The binder covers a surface made mostly of loops on an ASCH domain-containing protein from Rhodobacterales: a stretch near the N-terminus, a neighbouring turn, and charged side chains on the strands beside them. It is a nanobody that reaches this surface with its CDR2 and CDR3 loops, and its residues are numbered sequentially, not by an antibody scheme.

Target: MNDHTENLNDTYPGAGTYCFGESKADSEAQLTLVRAGTKRLDCAALAEFGGDKDALPKVGRCDIATEWNGAPALVTKTTKVEQHRFCDVTWELAMDEGMGNSLADWKAYRSAYFGRNGGFDPEMMLVFERFDVVEDLAGRGITPTKD

Starting nanobody: QVQLQESGGGLVQAGGSLRLSCAASGNTFSNYIFGWYRQAPGKERELVASILSPILIDYADSVKGRFTISRDNAKNTVYLQMNSLKPEDTAVYYCAARRRKRGKRVRLDGIKFDYWGQGTQVTVSS

Computed backbone of the complex, before any changes:
């Protein structure tokens, strides 16, 4: 390891780490959508957070999205957090998740996702996070750079 | 489920150095965030350092600049290099691990761990 290795926690104080998707393949697909600009919204079931406020995305905070294996991939900055029941979601909201081209596509993806991950109920409460990409870390990986 | 075993503790004079090691066994090493805690007699357990990757690390203010945490995924081992030791660093040091979680934010400062080792004593004499 060389002496000019950056520590992301110093550059982005208070950042949390997180990962998109439910599998390696899903995570890679979602990272591709974020990098292409197609995805700027993500959601999770409110129940997954268990009342742990520190686990939630927070408006104004930078966080580190990782690859499935833990390698830092992106720095995101949360611009909005809102809660909606699954059944109340509109296409105007859901379109920025990048999950297809219609509300039906989004509902098909997310209902199946939640069914595999904790259970699906059309009235379940979801947490939506809107974010900007602050930095794409693809060139860094986990290997220190040399000068 | 990971098992952790610390080593490298001992008695050292103020200003000296020690390197602690933590051997991890069980499930895949890369699935975990690791850290070091310490507990001095009569005091609360204190998070010393935590590490996800070589470029994502947190230190307590009291040890920043003196202690270095690292991980070697090939050897399934976590290290704590402790330099410029002070009598105040005297404590039992515990290696700890937490499984990475998808979707949920996990912050390295104030992280809560699920697995601990048995601890290793570090004593710094004046």
């Amino acid at each position: 390891m060389n002496d000019h290795t950056e520590n992301l926690n110093d550059t982005y104080p208070g950042a949390g780490t997180y990962c998109f998707g439910e599998s390696k393949a899903d995570s890679e697909a979602q990272l591709t959508l974020v990098r292409a600009g197609t995805k700027r919204l993500d959601c999770a079931a409110l129940a997954e957070f268990g009342g742990d406020k520190d686990a939630l995305p927070k408006v104004g905070r930078c966080d580190i999205a990782t690859e499935w294996n833990g390698a830092p991939a992106l720095v995101t900055k949360t611009t909005k957090v809102e809660q909606h029941r699954f059944c109340d979601v509109t296409w105007e909201l859901a379109m920025d998740e990048g999950m297809g081209n219609s509300l039906a596509d989004w509902k098909a993806y997310r209902s199946a996702y939640f069914g595999r991950n904790g259970g699906f109920d059309p009235e379940m409460m979801l947490v939506f996070e809107r974010f900007d990409v602050v930095e794409d870390l693809a060139g860094r990986g986990i290997t220190p750079t040399k000068d | 489920q990971v098992q952790l075993q610390e080593s490298g503790g001992g008695l050292v004079q103020a200003g000296g150095s020690l390197r602690l090691s933590c051997a991890a066994s069980g499930n895949t090493f890369s699935n975990y965030i690791f850290g070091w805690y310490r507990q001095a007699p009569g005091k609360e357990r204190e998070l010393v350092a935590s590490i996800l990757s070589p470029i994502l690390i947190d230190y307590a203010d009291s040890v920043k600049g003196r202690f270095t945490i690292s991980r070697d995924n090939a050897k399934n081992t976590v290290y704590l290099q402790m330099n410029s030791l002070k009598p105040e660093d005297t404590a039992v040091y515990y290696c700890a691990a937490r499984r990475r979680k998808r979707g949920k934010r996990v912050r390295l400062d104030g992280i809560k761990f699920d697995y601990w080792g048995q601890g290793t004593q570090v004593t710094v004499s004046s």

All structures and changes in binding described here are predictions, not measurements. Each mutant is made from, and compared with, the parent sequence, meaning the best design so far. Mutations are always in the binder.

L56Y, in CDR2, leaves computed binding about the same. Tyrosine keeps the leucine's contacts with target L8, N9, T17 and I64 and adds a hydrogen bond to the backbone of A15. Binder V106 loses a hydrogen bond to target T17, which may offset the gain. Leucine stays.

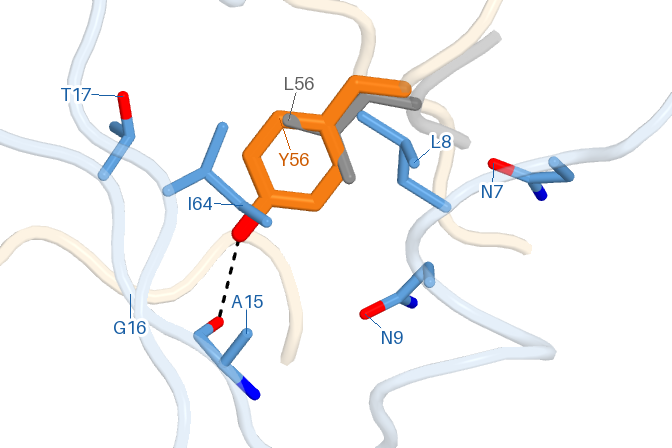
L56Y near target L8, N9, A15, T17 and I64, with the old side chain gray, the new one orange and target residues blue. The close-ups each come from a single predicted structure, whose polar contacts are dashed; some don't hold up in repeat predictions, and the text doesn't count them.

With R100W, in CDR3, the modelled interface improves. Arginine touches target G70 and hydrogen-bonds to the backbone of W68, whereas tryptophan lies against C19, N69 and G70. Binder R102 takes over the bond to W68. A broad ring probably covers this turn better than a flexible chain does. This mutant becomes the parent sequence.

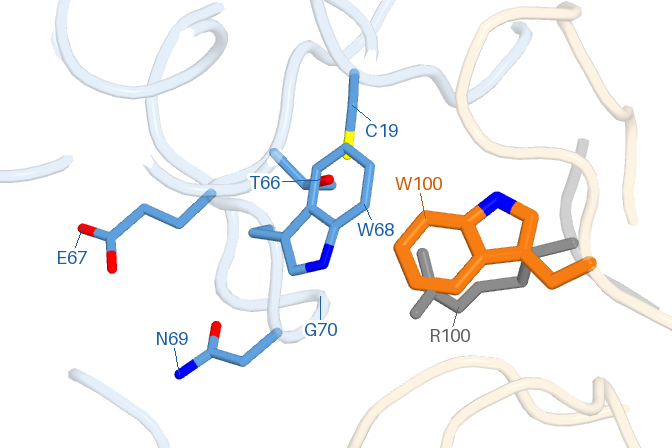
R100W beside target C19, W68, N69 and G70.

K104R, in CDR3, makes no appreciable difference to predicted binding. Both side chains are long and positive, and both rest against target E48. Arginine's added hydrogen bond to that residue's backbone brings no evident benefit, so lysine remains.

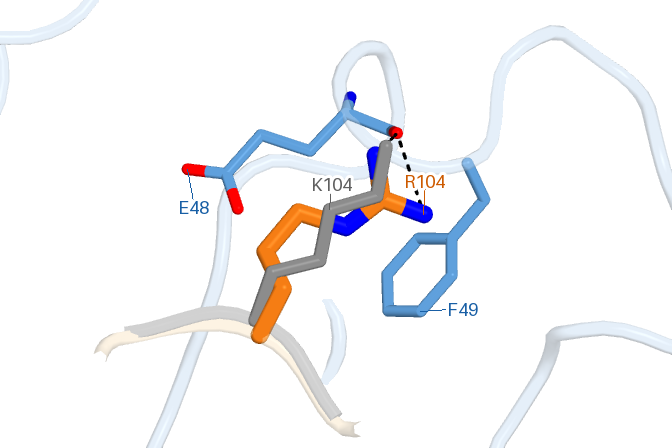
K104R next to target E48 and F49.

Combining L56Y with W100N is predicted to impair binding. The tyrosine again reaches target A15, but the small asparagine abandons C19, N69 and G70 for T17. The binder shifts, and its framework residue K64 loses a salt bridge to target D10. Since L56Y was neutral earlier, removing the tryptophan is the likelier cause. Neither mutation is kept.

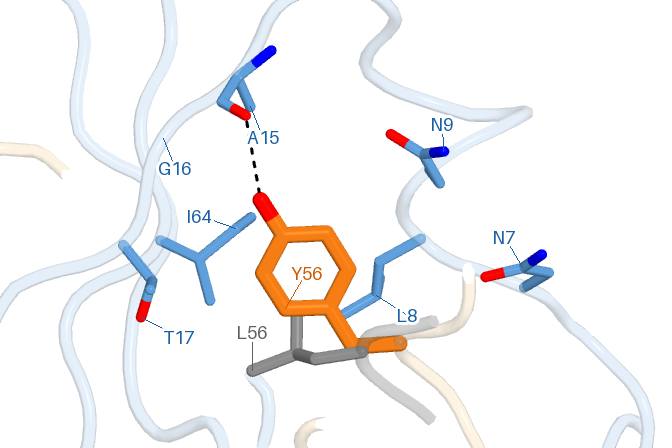
L56Y, from the double mutant, with target L8, N9, A15, T17 and I64.

Computed binding goes down with I57W, in CDR2. Isoleucine interacts through its backbone, hydrogen-bonding to target N7. Tryptophan keeps that bond, adds one to N9 and touches T5 and N7, yet the bridge from binder K64 to target D10 disappears. The bulky ring may disturb how this edge sits, and it is dropped.

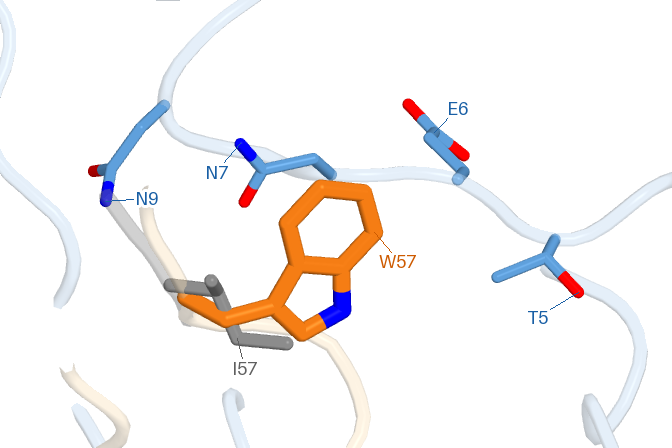
I57W alongside target T5, E6, N7 and N9.

The modelled interaction gets weaker with D58E, also in CDR2. Aspartate hydrogen-bonds to target N9, while glutamate hardly reaches it, and the salt bridge to target D10 is lost too. The charge is unchanged, so the extra methylene probably misplaces the carboxylate. Aspartate stays.

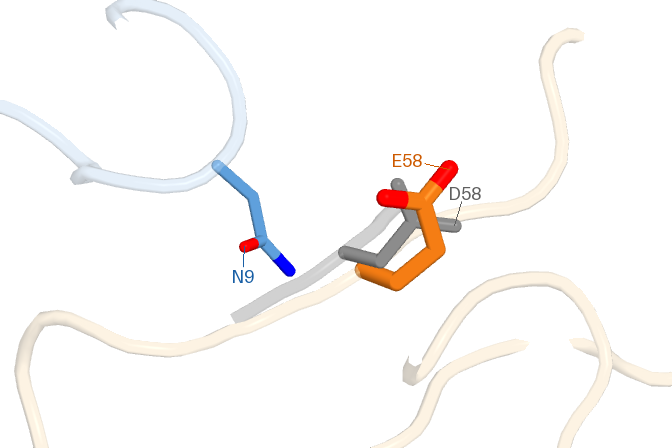
D58E and target N9.

When L52I and S53N are made together in CDR2, the modelled interface deteriorates sharply. In the parent sequence, leucine rests on target T17 and serine grazes G70 and P72. The mutant has no reliable predicted placement, so its contacts cannot explain the result or single out either mutation. Both are discarded.

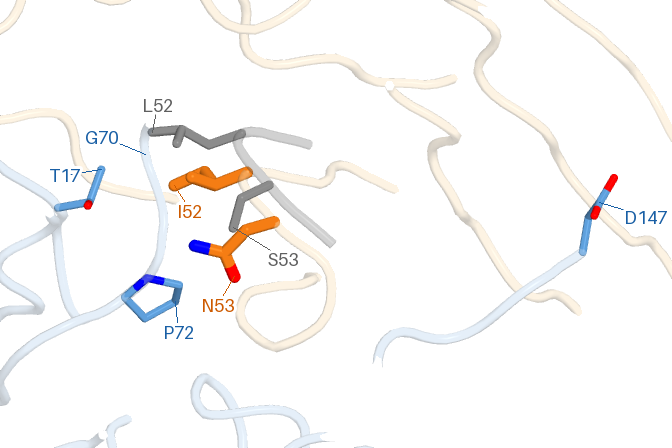
L52I and S53N, with target T17, G70 and P72.

P54A, in CDR2, leaves the modelled interaction essentially unchanged. Proline has no consistent partner, and alanine only brushes target T5 and the C-terminal tail. Binder S53 gains a hydrogen bond to the backbone of target G70, to little effect. Proline is retained.

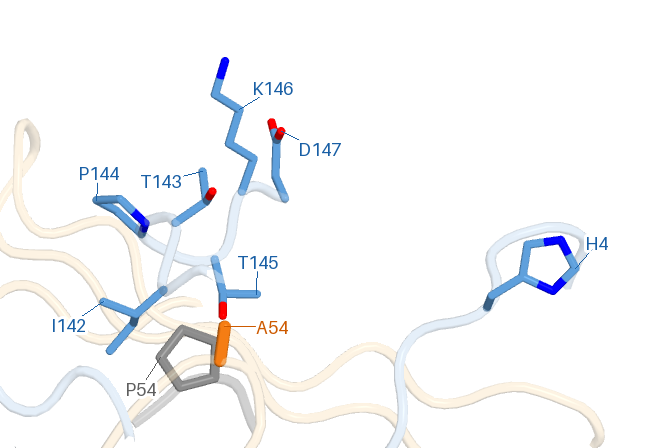
P54A near target H4 and the tail from I142 to D147.

S53R in CDR2 with R107H in CDR3 is predicted to impair binding severely. The mutations replace a small serine near target G70 and P72 and an arginine lying on G14. No dependable complex emerges, leaving the cause open. Both pairs that enlarge position 53 fare badly, which hints at limited room there. The parent sequence stands.

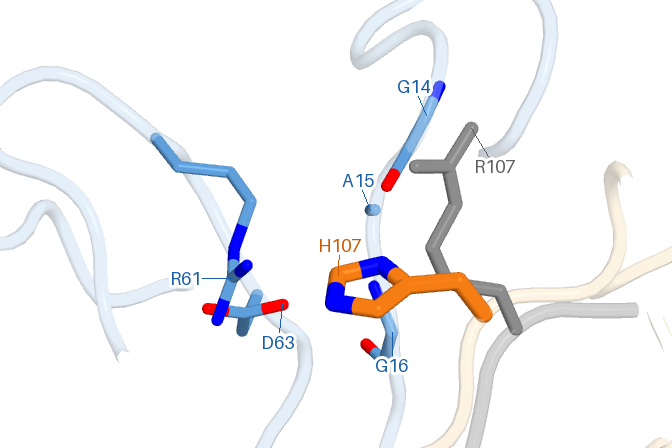
R107H, from the double mutant, near target G14, A15, G16, R61 and D63.

With L108V, in CDR3, computed binding goes down steeply. Leucine scarcely touches target N9, whereas valine contacts N9 and G14 and forms a backbone hydrogen bond with A15. However, the binder shifts, pulling its V106 off target T17 and its R107 off G14. Branching close to the backbone may reshape the loop, so leucine is kept.

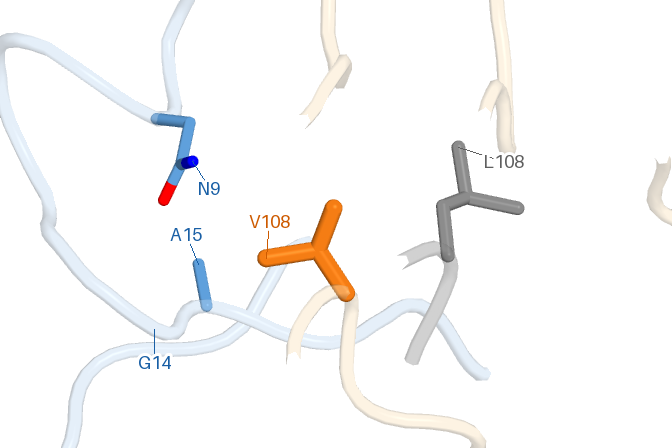
L108V beside target N9, G14 and A15.

R105K, in CDR3, is predicted to improve binding. Like arginine, lysine lies against target Y18 and D63, forms salt bridges with D63 and E129, and sits near the positive R61. These unchanged contacts do not explain the gain, though a smaller charged tip may fit more easily beside R61. Lysine enters the parent sequence.

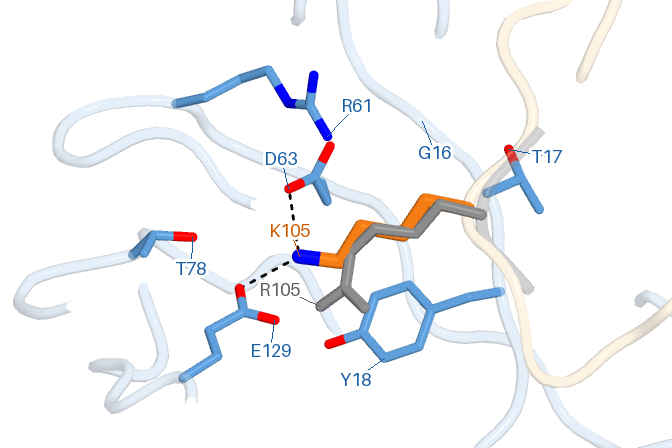
R105K among target Y18, R61, D63 and E129.

Computed binding holds roughly steady with R102D, in CDR3. Arginine contacts and hydrogen-bonds to target C19 and W68, while aspartate merely skims E48. Binder W100 picks up target Y18 and T66, perhaps compensating. The arginine's contacts thus look dispensable, but the mutation offers no advantage and is not adopted.

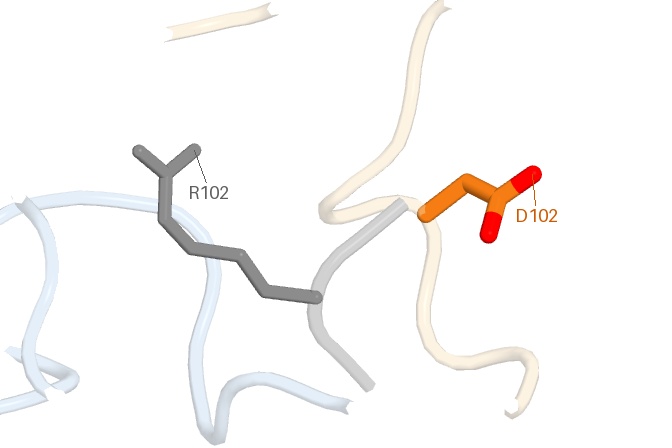
R102D, with the old binder laid onto the new pose and no target residue close enough to draw.

The modelled interaction gets stronger with I55R in CDR2 and G103R in CDR3. R55 keeps the backbone hydrogen bond to target L8 and the contact with P72, trading side-chain contacts with E6, L8 and I142 for T5. Where glycine only grazed target C19, R103 reaches G21 and hydrogen-bonds to Y113 and N117. Either could account for the gain, and both are carried forward.

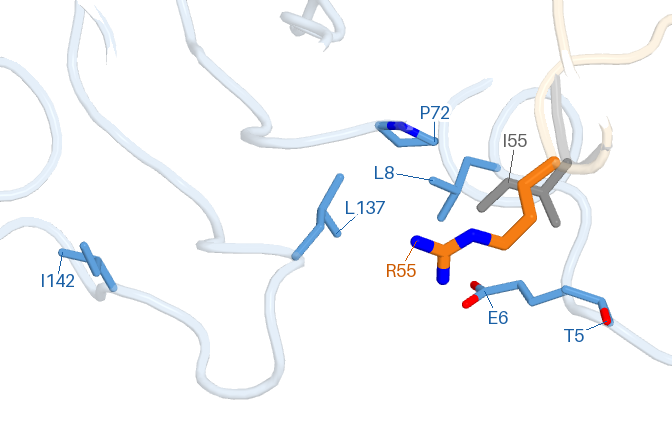
I55R, from the double mutant, with target T5, E6, L8, P72 and I142.

With I57Y and R102V, the modelled interface deteriorates. Tyrosine hydrogen-bonds to the backbone of target T5, but the bond to N9 and the salt bridge to D10 are lost. Valine gives up the arginine's hold on target C19 and W68. The earlier single mutants point toward the aromatic residue at 57, though this pair cannot settle it. Neither is retained.

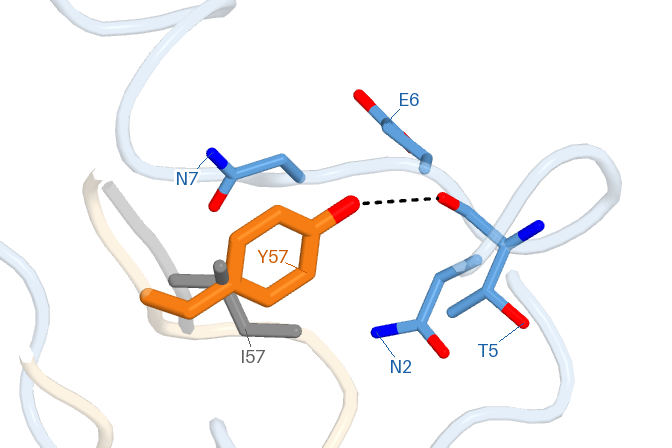
I57Y, from the double mutant, near target N2, T5, E6 and N7.

R103S has little effect on computed binding. Serine gives up the hydrogen bonds to target Y113 and N117 and only lightly touches C19, E48 and Y113. Those bonds therefore seem to add little, suggesting that I55R may have supplied much of the earlier gain. Arginine remains in the parent sequence.

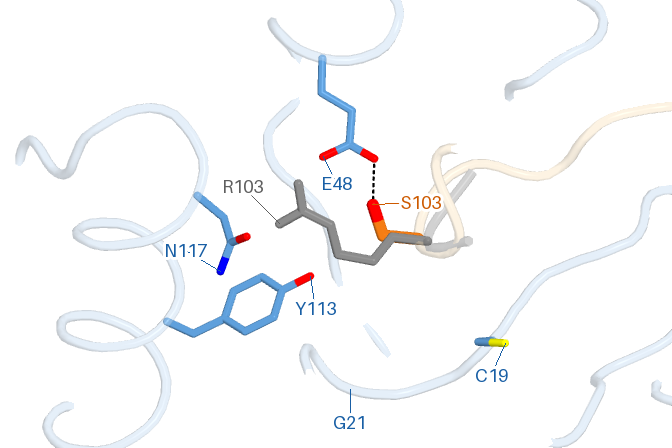
R103S with target C19, G21, E48, Y113 and N117.

L52Y together with K105F makes the modelled interaction much weaker. Tyrosine loosens the leucine's contact with target T17 and G70, and binder S53 also leaves G70. Phenylalanine touches target G16, Y18, A55, R61 and D63 but cannot form the salt bridges with D63 and E129. Leaving those acids unpaired is plausibly costly, although the two effects cannot be separated. Both mutations are dropped.

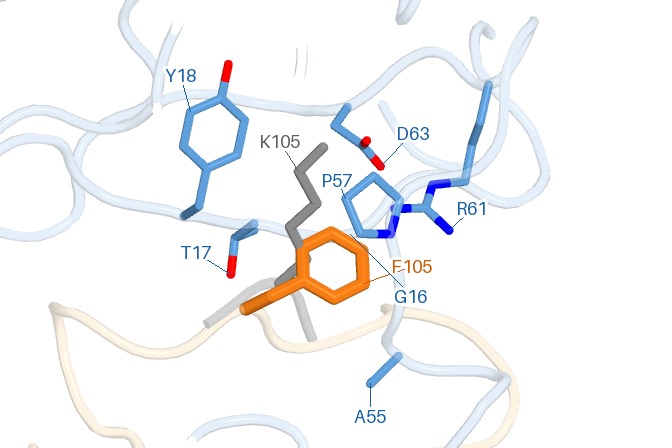
K105F, from the double mutant, among target G16, Y18, A55, R61 and D63.

Computed binding goes down for L56Q with R102F. Glutamine still touches target I64 and P72 and adds a hydrogen bond to T17, while phenylalanine keeps only a faint contact with C19. Binder S53 and D58 lose their hydrogen bonds to target G70 and N9. A polar side chain may suit the I64 and P72 patch poorly, but neither mutation is isolated, and neither is kept.

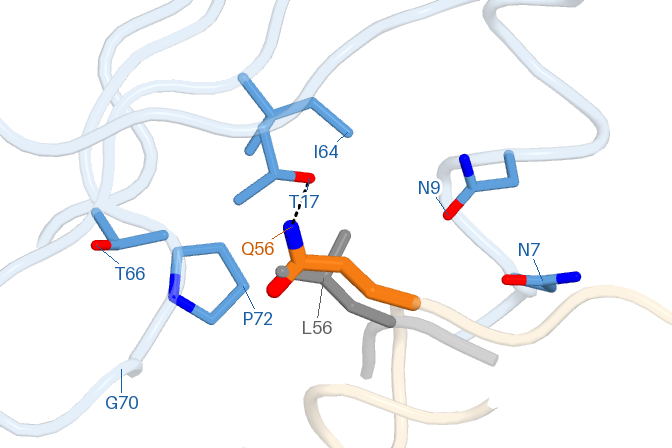
L56Q, from the double mutant, near target T17, I64 and P72.

R103I is predicted to impair binding. Isoleucine loses target G21, Y113 and N117 and just brushes Y18 and C19, while binder W100 lets go of target W68 and N69. Serine also lacked the arginine's hydrogen bonds without penalty, so a likelier cause is that a branched, nonpolar side chain unsettles the loop. Arginine stays.

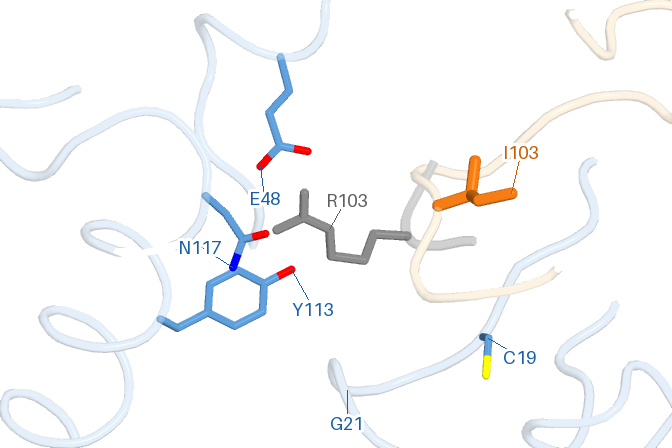
R103I with target C19, G21, E48, Y113 and N117.

The best design carries I55R, R100W, G103R and R105K. Its modelled interface is confidently placed, and its computed binding is far better than that of the starting nanobody.

Final nanobody: QVQLQESGGGLVQAGGSLRLSCAASGNTFSNYIFGWYRQAPGKERELVASILSPRLIDYADSVKGRFTISRDNAKNTVYLQMNSLKPEDTAVYYCAARRWKRRKKVRLDGIKFDYWGQGTQVTVSS

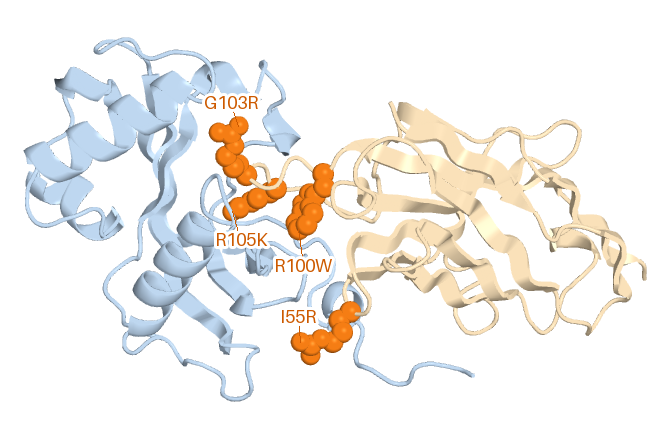
The final complex, with the target pale blue, the binder pale orange and side chains that differ from the start as orange spheres.

In CDR3, the predictions favor a broad aromatic residue at binder position 100, covering the target's W68 to G70 turn, and a positive residue at 105, lysine over arginine, facing target D63 and E129. Binder V106 pairs its backbone with target T17, and leucine at 108 appears to preserve the loop's placement. Positions 102 and 104 accept some change, and 103 takes arginine or serine better than isoleucine.

In CDR2, the predictions favor backbone hydrogen bonds from positions 55 and 57 to the target's N7 to N9 stretch, with arginine at 55 in the best design. Leucine or tyrosine at 56 covers target I64, and a short aspartate at 58 meets N9, alongside the salt bridge from binder K64 to target D10. The changes to avoid are aromatic bulk at 57, glutamate at 58 and valine at 108. Altering L52, enlarging S53 or removing the charge at 105 also looks risky, although that evidence comes only from double mutants.